The target is a RidA family protein from Alphaproteobacteria.

Target sequence: MIRRFPGNRTGRCGAVVHNGLVYAVATDTSSANGIEMQTRKALAELESQLAEAGSGKSGLLQATVYLRNMDDKAAMDAVWCDWIGCQDNWPQRACVGTDLAGNDLIEIVVTAAVLD

Starting minibinder sequence: GPITVLLVRRDGRLYVLVGAPDADIPAANEIARELKRRYEGQGYDVAVVRSDDPNPAALLRAHRAVVALEARQRR

This is the structural model for those sequences.
């Protein structure tokens, strides 16, 4: 059974759960200035979506981090590494540079396991 | 270290794909900016895709991920 958790936009959910897996996407909808704040807010949104779906950072399996500017990678990584913490939480991760919508500097797309 | 460049035409766009490890990010950024300027000057509609992995297969996966992301954002 597919479980769907509402988001703010027509035509898409905040998170989807199927077969014990969580699929979620997070950005900073407030469009804060600078990569550090946008990363913190995107991770806070992600954490909220994972928790609603019965998961958390310890359930992360795979993450793709999209950056508007790859020069921001080191600053993004500092915030990410502080947030993800213990090695037992570390997902497989790719970092990809591409244009993003609006003023978004970062978008995070993940797959996670539902936790017991 | 190695910097990988691939060019892919898709849906009327020229994708300039540049992959490099962290140590080479500044050089890879400059290469991507130069190629974008060059091909736009020739009339192409250019999109740049970057990857932090110089492996060509990883760079092509990054390209496919970006195409999917772009499609999602249009909704």

All structures and effects on binding described here are computed, and none has been checked by experiment.

## Round 1: A65S and A68E

With A65S and A68E, both in the binder's second helix, the design comes out ahead of the starting sequence in the prediction. Binder Ala65 rests against Tyr66, on a strand of the target. Serine keeps that contact and adds a hydrogen bond to the tyrosine, supplying a hydroxyl group for very little extra bulk. Position 68 makes no lasting target contact as either alanine or glutamate. The new bond is a plausible source of the gain, although the substitutions are not tested separately. Both are carried forward in the running best design, the incumbent.

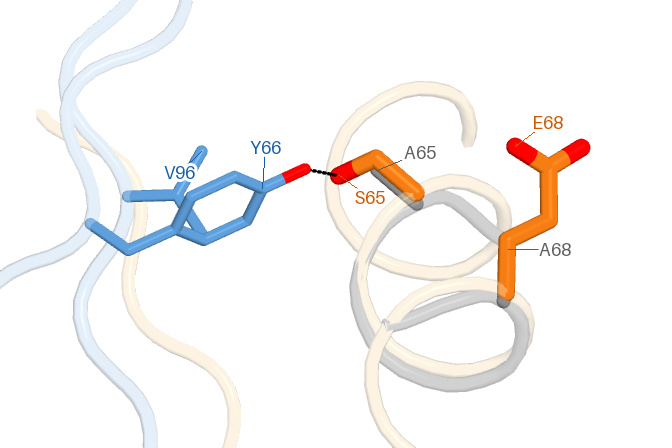
The A65S and A68E variant near target Tyr66 and Val96, with old side chains in gray, new ones in orange and target residues in blue. Throughout, dashed lines are the polar contacts of just the one model drawn; a bond that most other predictions lack is treated as absent in the text.

## Round 2: D22Y

D22Y comes out far behind the incumbent in the prediction. Asp22, in a binder loop, lies against target Lys73 and forms a salt bridge with it, while also sitting near the like-charged target Asp77. Tyrosine still touches Lys73 and hydrogen-bonds to it, but carries no charge. The salt bridge is apparently worth more than relief from any repulsion by Asp77, though the bulky ring may also contribute to the loss.

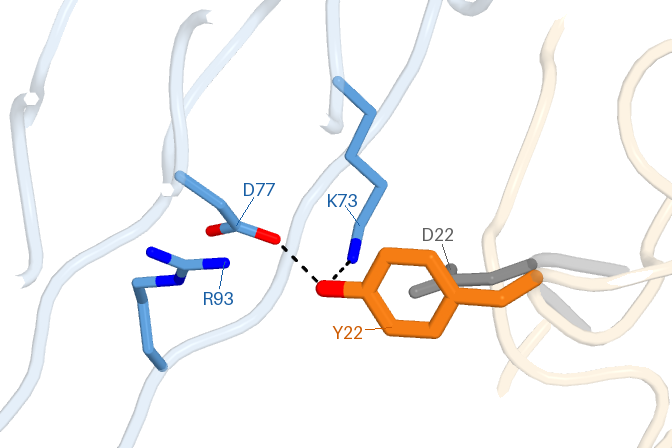
D22Y beside target Lys73, Asp77 and Arg93.

## Round 3: R74W

The prediction puts R74W, near the end of the second helix, behind the incumbent. Binder Arg74 has no steady partner on the target, and tryptophan only grazes target Arg9 and Glu107. Elsewhere, binder Ser65 gains a backbone hydrogen bond with target Tyr66. These contacts do not explain the decline, but they illustrate that adding contacts need not improve a design.

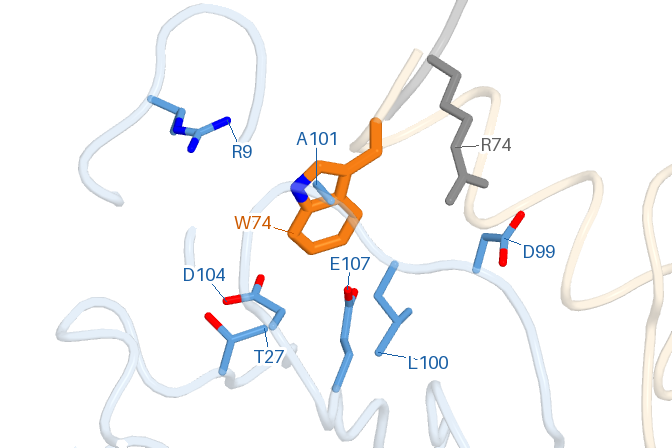
R74W with nearby target residues, including Arg9 and Glu107.

## Round 4: P26N and V48I

Together, P26N in the binder's first helix and V48I in its third strand come out behind in the prediction. Pro26 makes no stable target contact, and asparagine just brushes target Asp71. Isoleucine at position 48 skims target Gly97 and Thr98, much as valine does. So little changes at the interface that the cause is unclear, and neither substitution can be singled out.

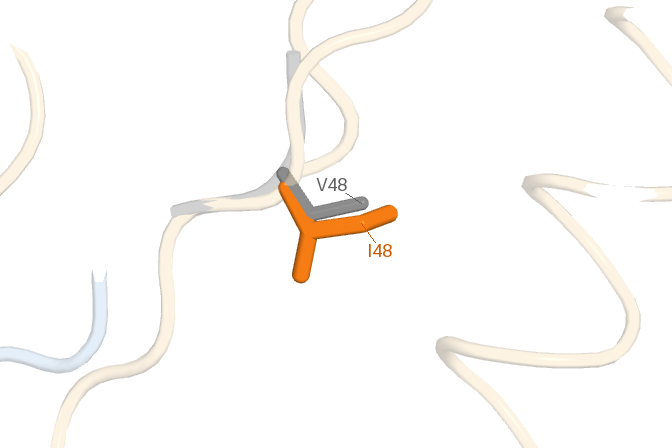
V48I, with no target residue close enough to be drawn.

## Round 5: V66A

V66A leaves the design behind the incumbent in the prediction. Binder Val66, in the second helix, sits against target Thr98. Alanine still reaches that residue, but offers less nonpolar surface. Binder Leu69 picks up a contact with target Glu107, while binder Ser65 loses its hydrogen bond to target Tyr66. One inference is that valine helps seat the helix so that the neighboring serine can make its bond.

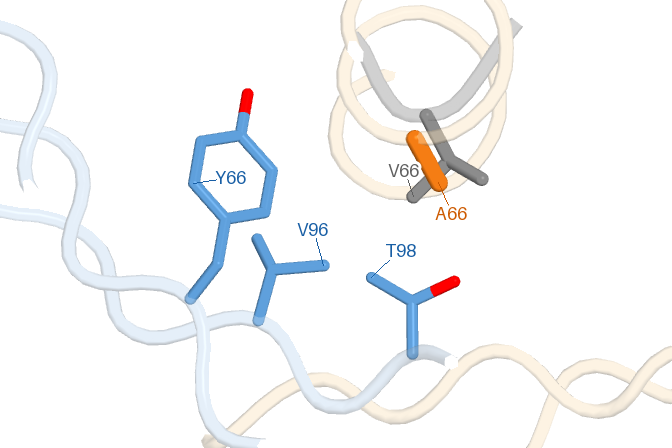
V66A near target Tyr66, Val96 and Thr98.

## Round 6: A62F

With A62F, the design comes out far behind in the prediction. Binder Ala62 presents its methyl group from the second helix to Val96 on a target strand. With phenylalanine there, the binder can no longer be placed reliably on the target. Both side chains are hydrophobic, so size is the likely difficulty: a helix lying close against a strand leaves little room for a ring.

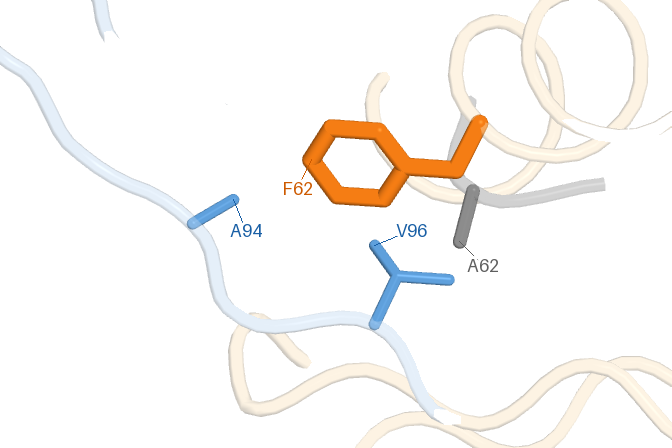
A62F beside target Ala94 and Val96.

## Round 7: R50E

Despite reversing a charge, R50E comes out about level with the incumbent in the prediction. Arg50, in the binder's third strand, lies against target Met70 and Gly97 and forms a backbone-to-backbone hydrogen bond with Gly97. Glutamate preserves all of this. The position seems to work through its main chain and the nonpolar stem of its side chain, which both residues provide. The incumbent keeps arginine.

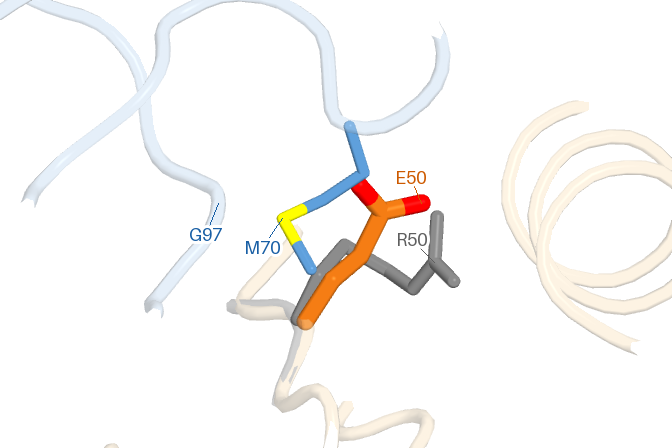
R50E next to target Met70 and Gly97.

## Round 8: I25L and S65R

The pairing of I25L with S65R falls far behind in the prediction. In the incumbent, Ile25 of the first helix nestles against target Met70 and Lys73, and Ser65 hydrogen-bonds to target Tyr66. The variant has no dependable modeled position, so its contacts cannot be read. A long, charged arginine may well crowd a site that accommodates alanine and serine, but leucine's different branching could also matter.

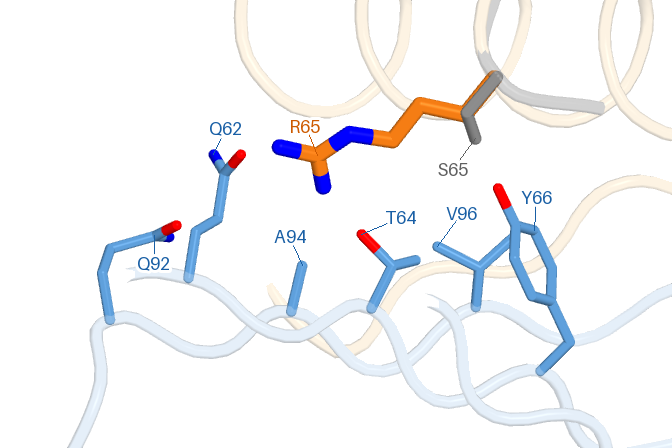
S65R among target residues including Thr64, Tyr66, Ala94 and Val96.

## Round 9: V49S and S65F

V49S and S65F together come out far behind the incumbent in the prediction. Binder Val49, in the third strand, has only glancing contact with target Val96 and Gly97, whereas binder Ser65 is in close contact with target Tyr66. The variant's placement on the target is uncertain. Phenylalanine removes the hydroxyl and adds bulk at position 65, again suggesting a shortage of space. However, replacing valine with serine could also destabilize the binder's strand.

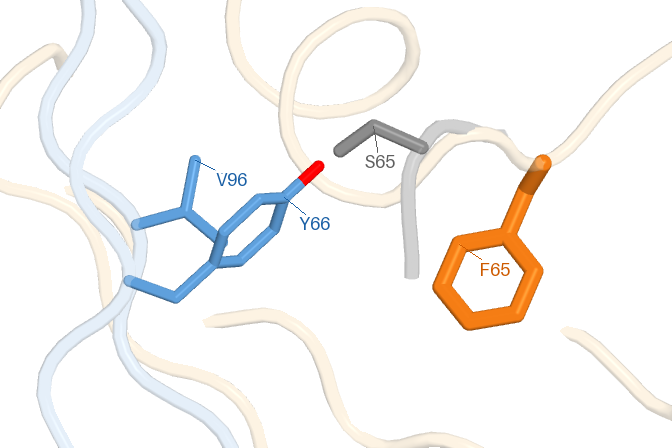
S65F near target Tyr66 and Val96, with the variant laid onto the earlier design's pose.

## Round 10: I25Y

On its own, I25Y puts the design far behind in the prediction. Tyrosine lies against target Met70 and Lys73, just as isoleucine does. Binder Ser65 gains a backbone hydrogen bond with target Tyr66, and binder Asp22 is no longer close to target Asp77. None of this accounts for so large a loss. Possibly a flat ring with a polar tip fits this helical patch less well than a compact aliphatic side chain.

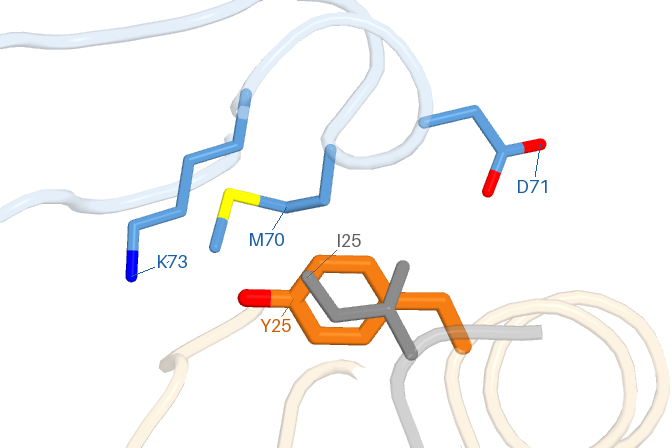
I25Y beside target Met70, Asp71 and Lys73.

## Round 11: A62S and V66L

In the prediction, A62S with V66L comes out far behind. Binder Ala62 and Val66, about a turn apart in the second helix, meet target Val96 and Thr98 respectively. After the substitutions, no trustworthy arrangement of the complex emerges. Serine brings a polar group to a hydrophobic contact, and leucine reaches farther than valine. Either could disturb a close fit, and their effects cannot be separated here.

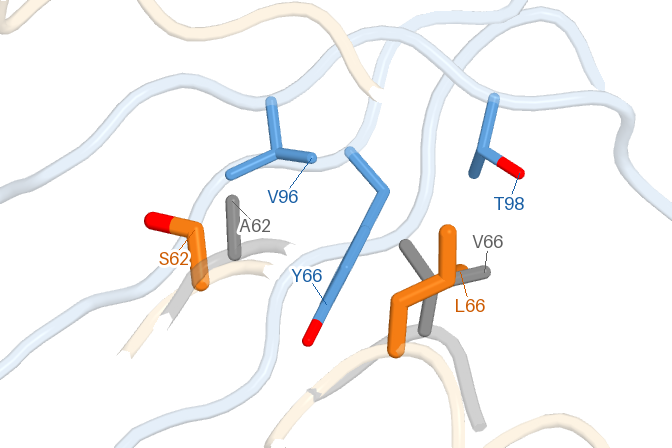
V66L and A62S near target Tyr66, Val96 and Thr98.

## Round 12: N29S

N29S comes out far ahead of the incumbent in the prediction. Asn29, in the binder's first helix, hydrogen-bonds to Asp71 on a target helix, and serine bonds to the same partner. The contacts alone therefore do not explain the size of the gain. A hydroxyl is a good donor to a carboxylate, and the shorter side chain may make the bond with better geometry or less crowding. Ser29 joins Ser65 and Glu68 in the new incumbent.

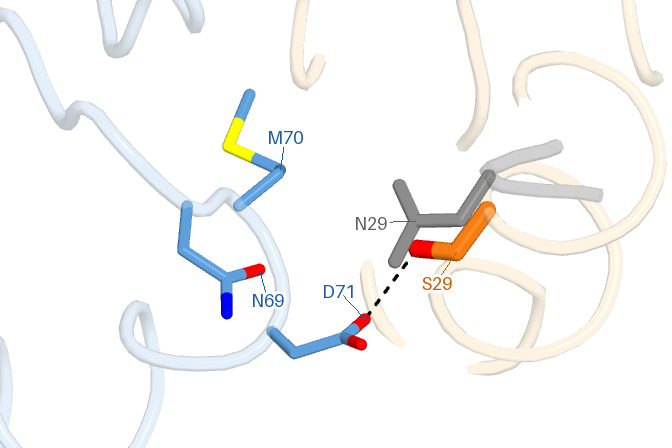
N29S beside target Asn69, Met70 and Asp71.

## Round 13: P2V and E70Q

Against the new incumbent, P2V with E70Q comes out about even in the prediction. Position 2, in the binder's opening loop, has no consistent target contact as proline or valine. Binder Glu70, in the second helix, also has none, and glutamine merely brushes target Thr98. Removing a charge at this fringe seems to matter little, and neither substitution is kept.

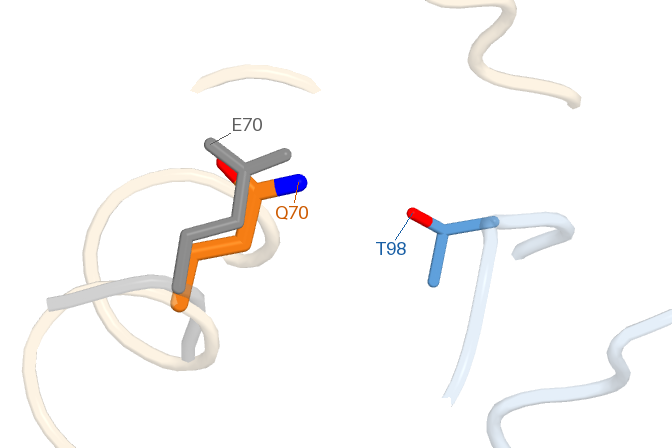
E70Q, from the variant that also carries P2V, near target Thr98.

## Round 14: R10H and E70Q

Combining R10H with E70Q leaves the prediction essentially unchanged. Position 10, in the binder's first strand, engages the target as neither arginine nor histidine. Binder Gln70 again makes faint contact with target Thr98. A similar result with a different accompanying substitution supports the view that E70Q is close to neutral. The incumbent stands.

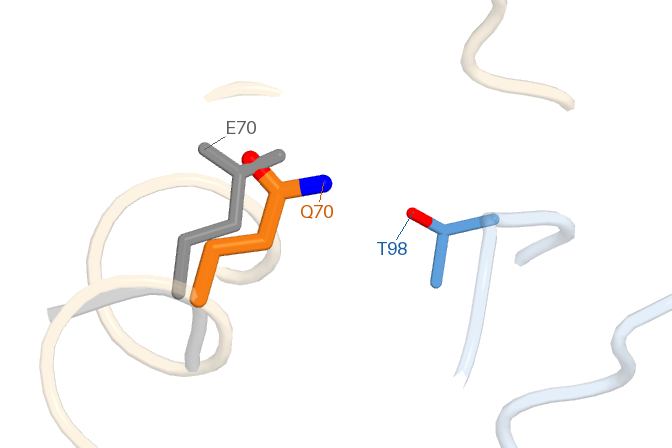
E70Q, from the variant that also carries R10H, near target Thr98.

## Round 15: R9E and A47K

R9E and A47K come out roughly level with the incumbent in the prediction. Binder position 9, in the first strand, has no steady target partner with either charge. In the third strand, binder Ala47 has none either, but lysine reaches target Asp99 and forms a salt bridge. An exposed ion pair may barely repay the cost of displacing water and restraining a flexible side chain, although R9E could be masking a benefit. The pair is not adopted.

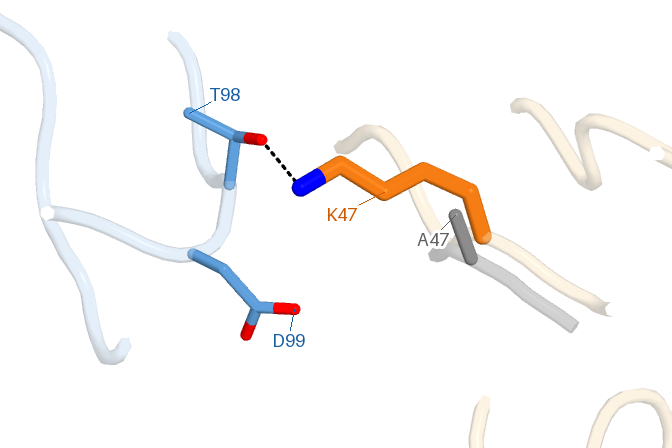
A47K near target Thr98 and Asp99.

## Round 16: I25S and S29G

Shortening two side chains of the first helix, with I25S and S29G, sets the design behind in the prediction. Where binder Ile25 lies against target Met70 and Lys73, serine only grazes Met70. Glycine at position 29 loses the hydrogen bond to target Asp71, and it also tends to destabilize helices. The decline is consistent with losing both nonpolar and polar contact, though the share of each is unknown.

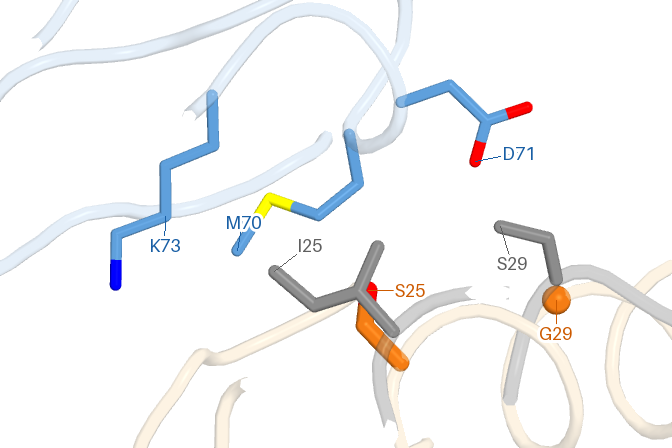
I25S and S29G opposite target Met70, Asp71 and Lys73.

## Round 17: H63Y

H63Y comes out neither ahead nor behind in the prediction. Although binder position 63 directly follows Ala62 in the second helix, neither histidine nor tyrosine makes lasting contact with the target. Successive helical residues point in different directions, which probably explains why a ring is tolerated here but not at position 62. Histidine stays.

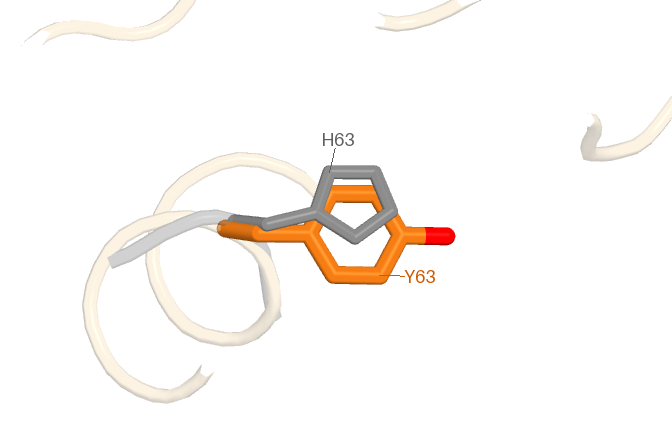
H63Y, with no target residue near enough to be shown.

## Round 18: P21A

The prediction places P21A about on a par with the incumbent. This binder loop position makes no stable target contact as proline or alanine. It adjoins binder Asp22, yet the proline's rigidity appears unnecessary for presenting that residue to target Lys73. The substitution is not carried forward.

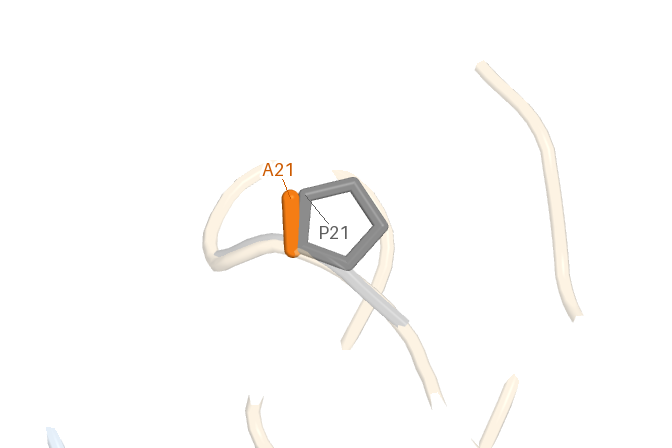
P21A, with no target residue within drawing range.

## Round 19: A47K and E70Q

A47K with E70Q comes out about even with the incumbent in the prediction. Binder Lys47 again forms the salt bridge to target Asp99 that alanine cannot make, and binder Gln70 lightly touches target Thr98. Since the bridge now brings no clear gain with or without R9E, it probably adds little. The incumbent is retained.

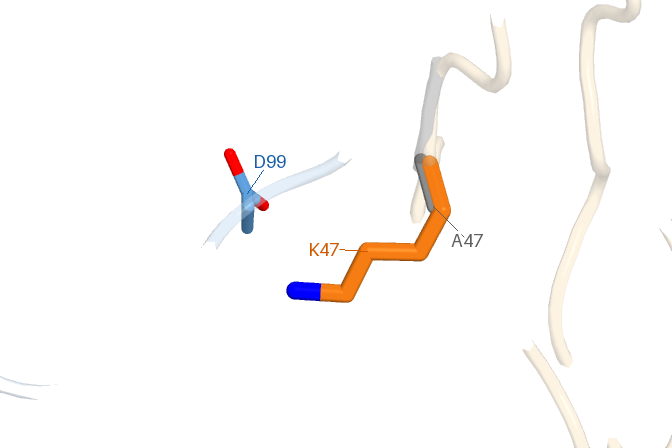
A47K, from the variant that also carries E70Q, beside target Asp99.

## What the target wants from a binder

The best design overall is the one from round 12. It carries N29S, A65S and A68E, and comes out far ahead of the start in the prediction, with a confidently modeled interface.

Final sequence: GPITVLLVRRDGRLYVLVGAPDADIPAASEIARELKRRYEGQGYDVAVVRSDDPNPAALLRAHRSVVELEARQRR

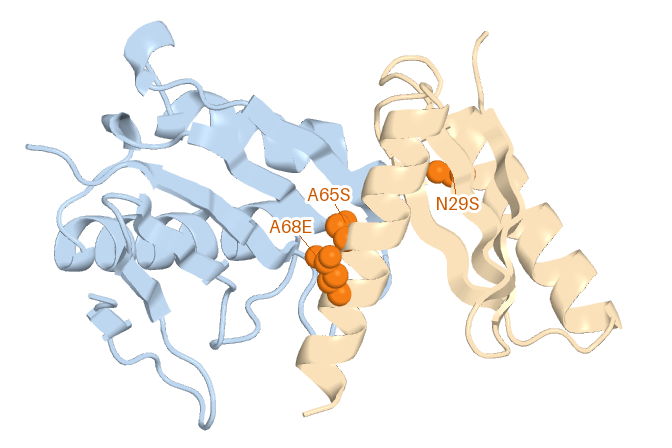
The whole final complex, with the target in pale blue, the binder in pale orange and the side chains that differ from the start as orange spheres.

Against the target's helical patch, the predictions favor an acidic residue at binder position 22 for Lys73, isoleucine at 25 for Met70 and Lys73, and a small hydrogen-bond donor at 29 for Asp71. Serine at 29 is the only gain traced to a single substitution.

Along the target's strands, binder Arg50 and Asp52 form backbone hydrogen bonds with Gly97 and Cys95 respectively, and Asp52 also makes a salt bridge with target Lys73. Position 50 accepts either charge. In the binder's second helix, the predictions favor compact side chains: alanine at 62 against target Val96, serine at 65 against target Tyr66, and valine at 66 against target Thr98. Binder Leu69 also rests on that tyrosine, but neither it nor Asp52 is varied, so their preferences remain untested.

The predictions argue against aromatic rings at binder positions 22, 25, 62 and 74, and against trimming Val66 to alanine. Large residues at 65 also look unfavorable, though they appear only alongside other substitutions. Reaching for target Asp99 or lightly touching Thr98 from the periphery brings no clear predicted benefit. What the predictions favor is a close fit, with modestly sized side chains and well-placed polar groups at the established contacts.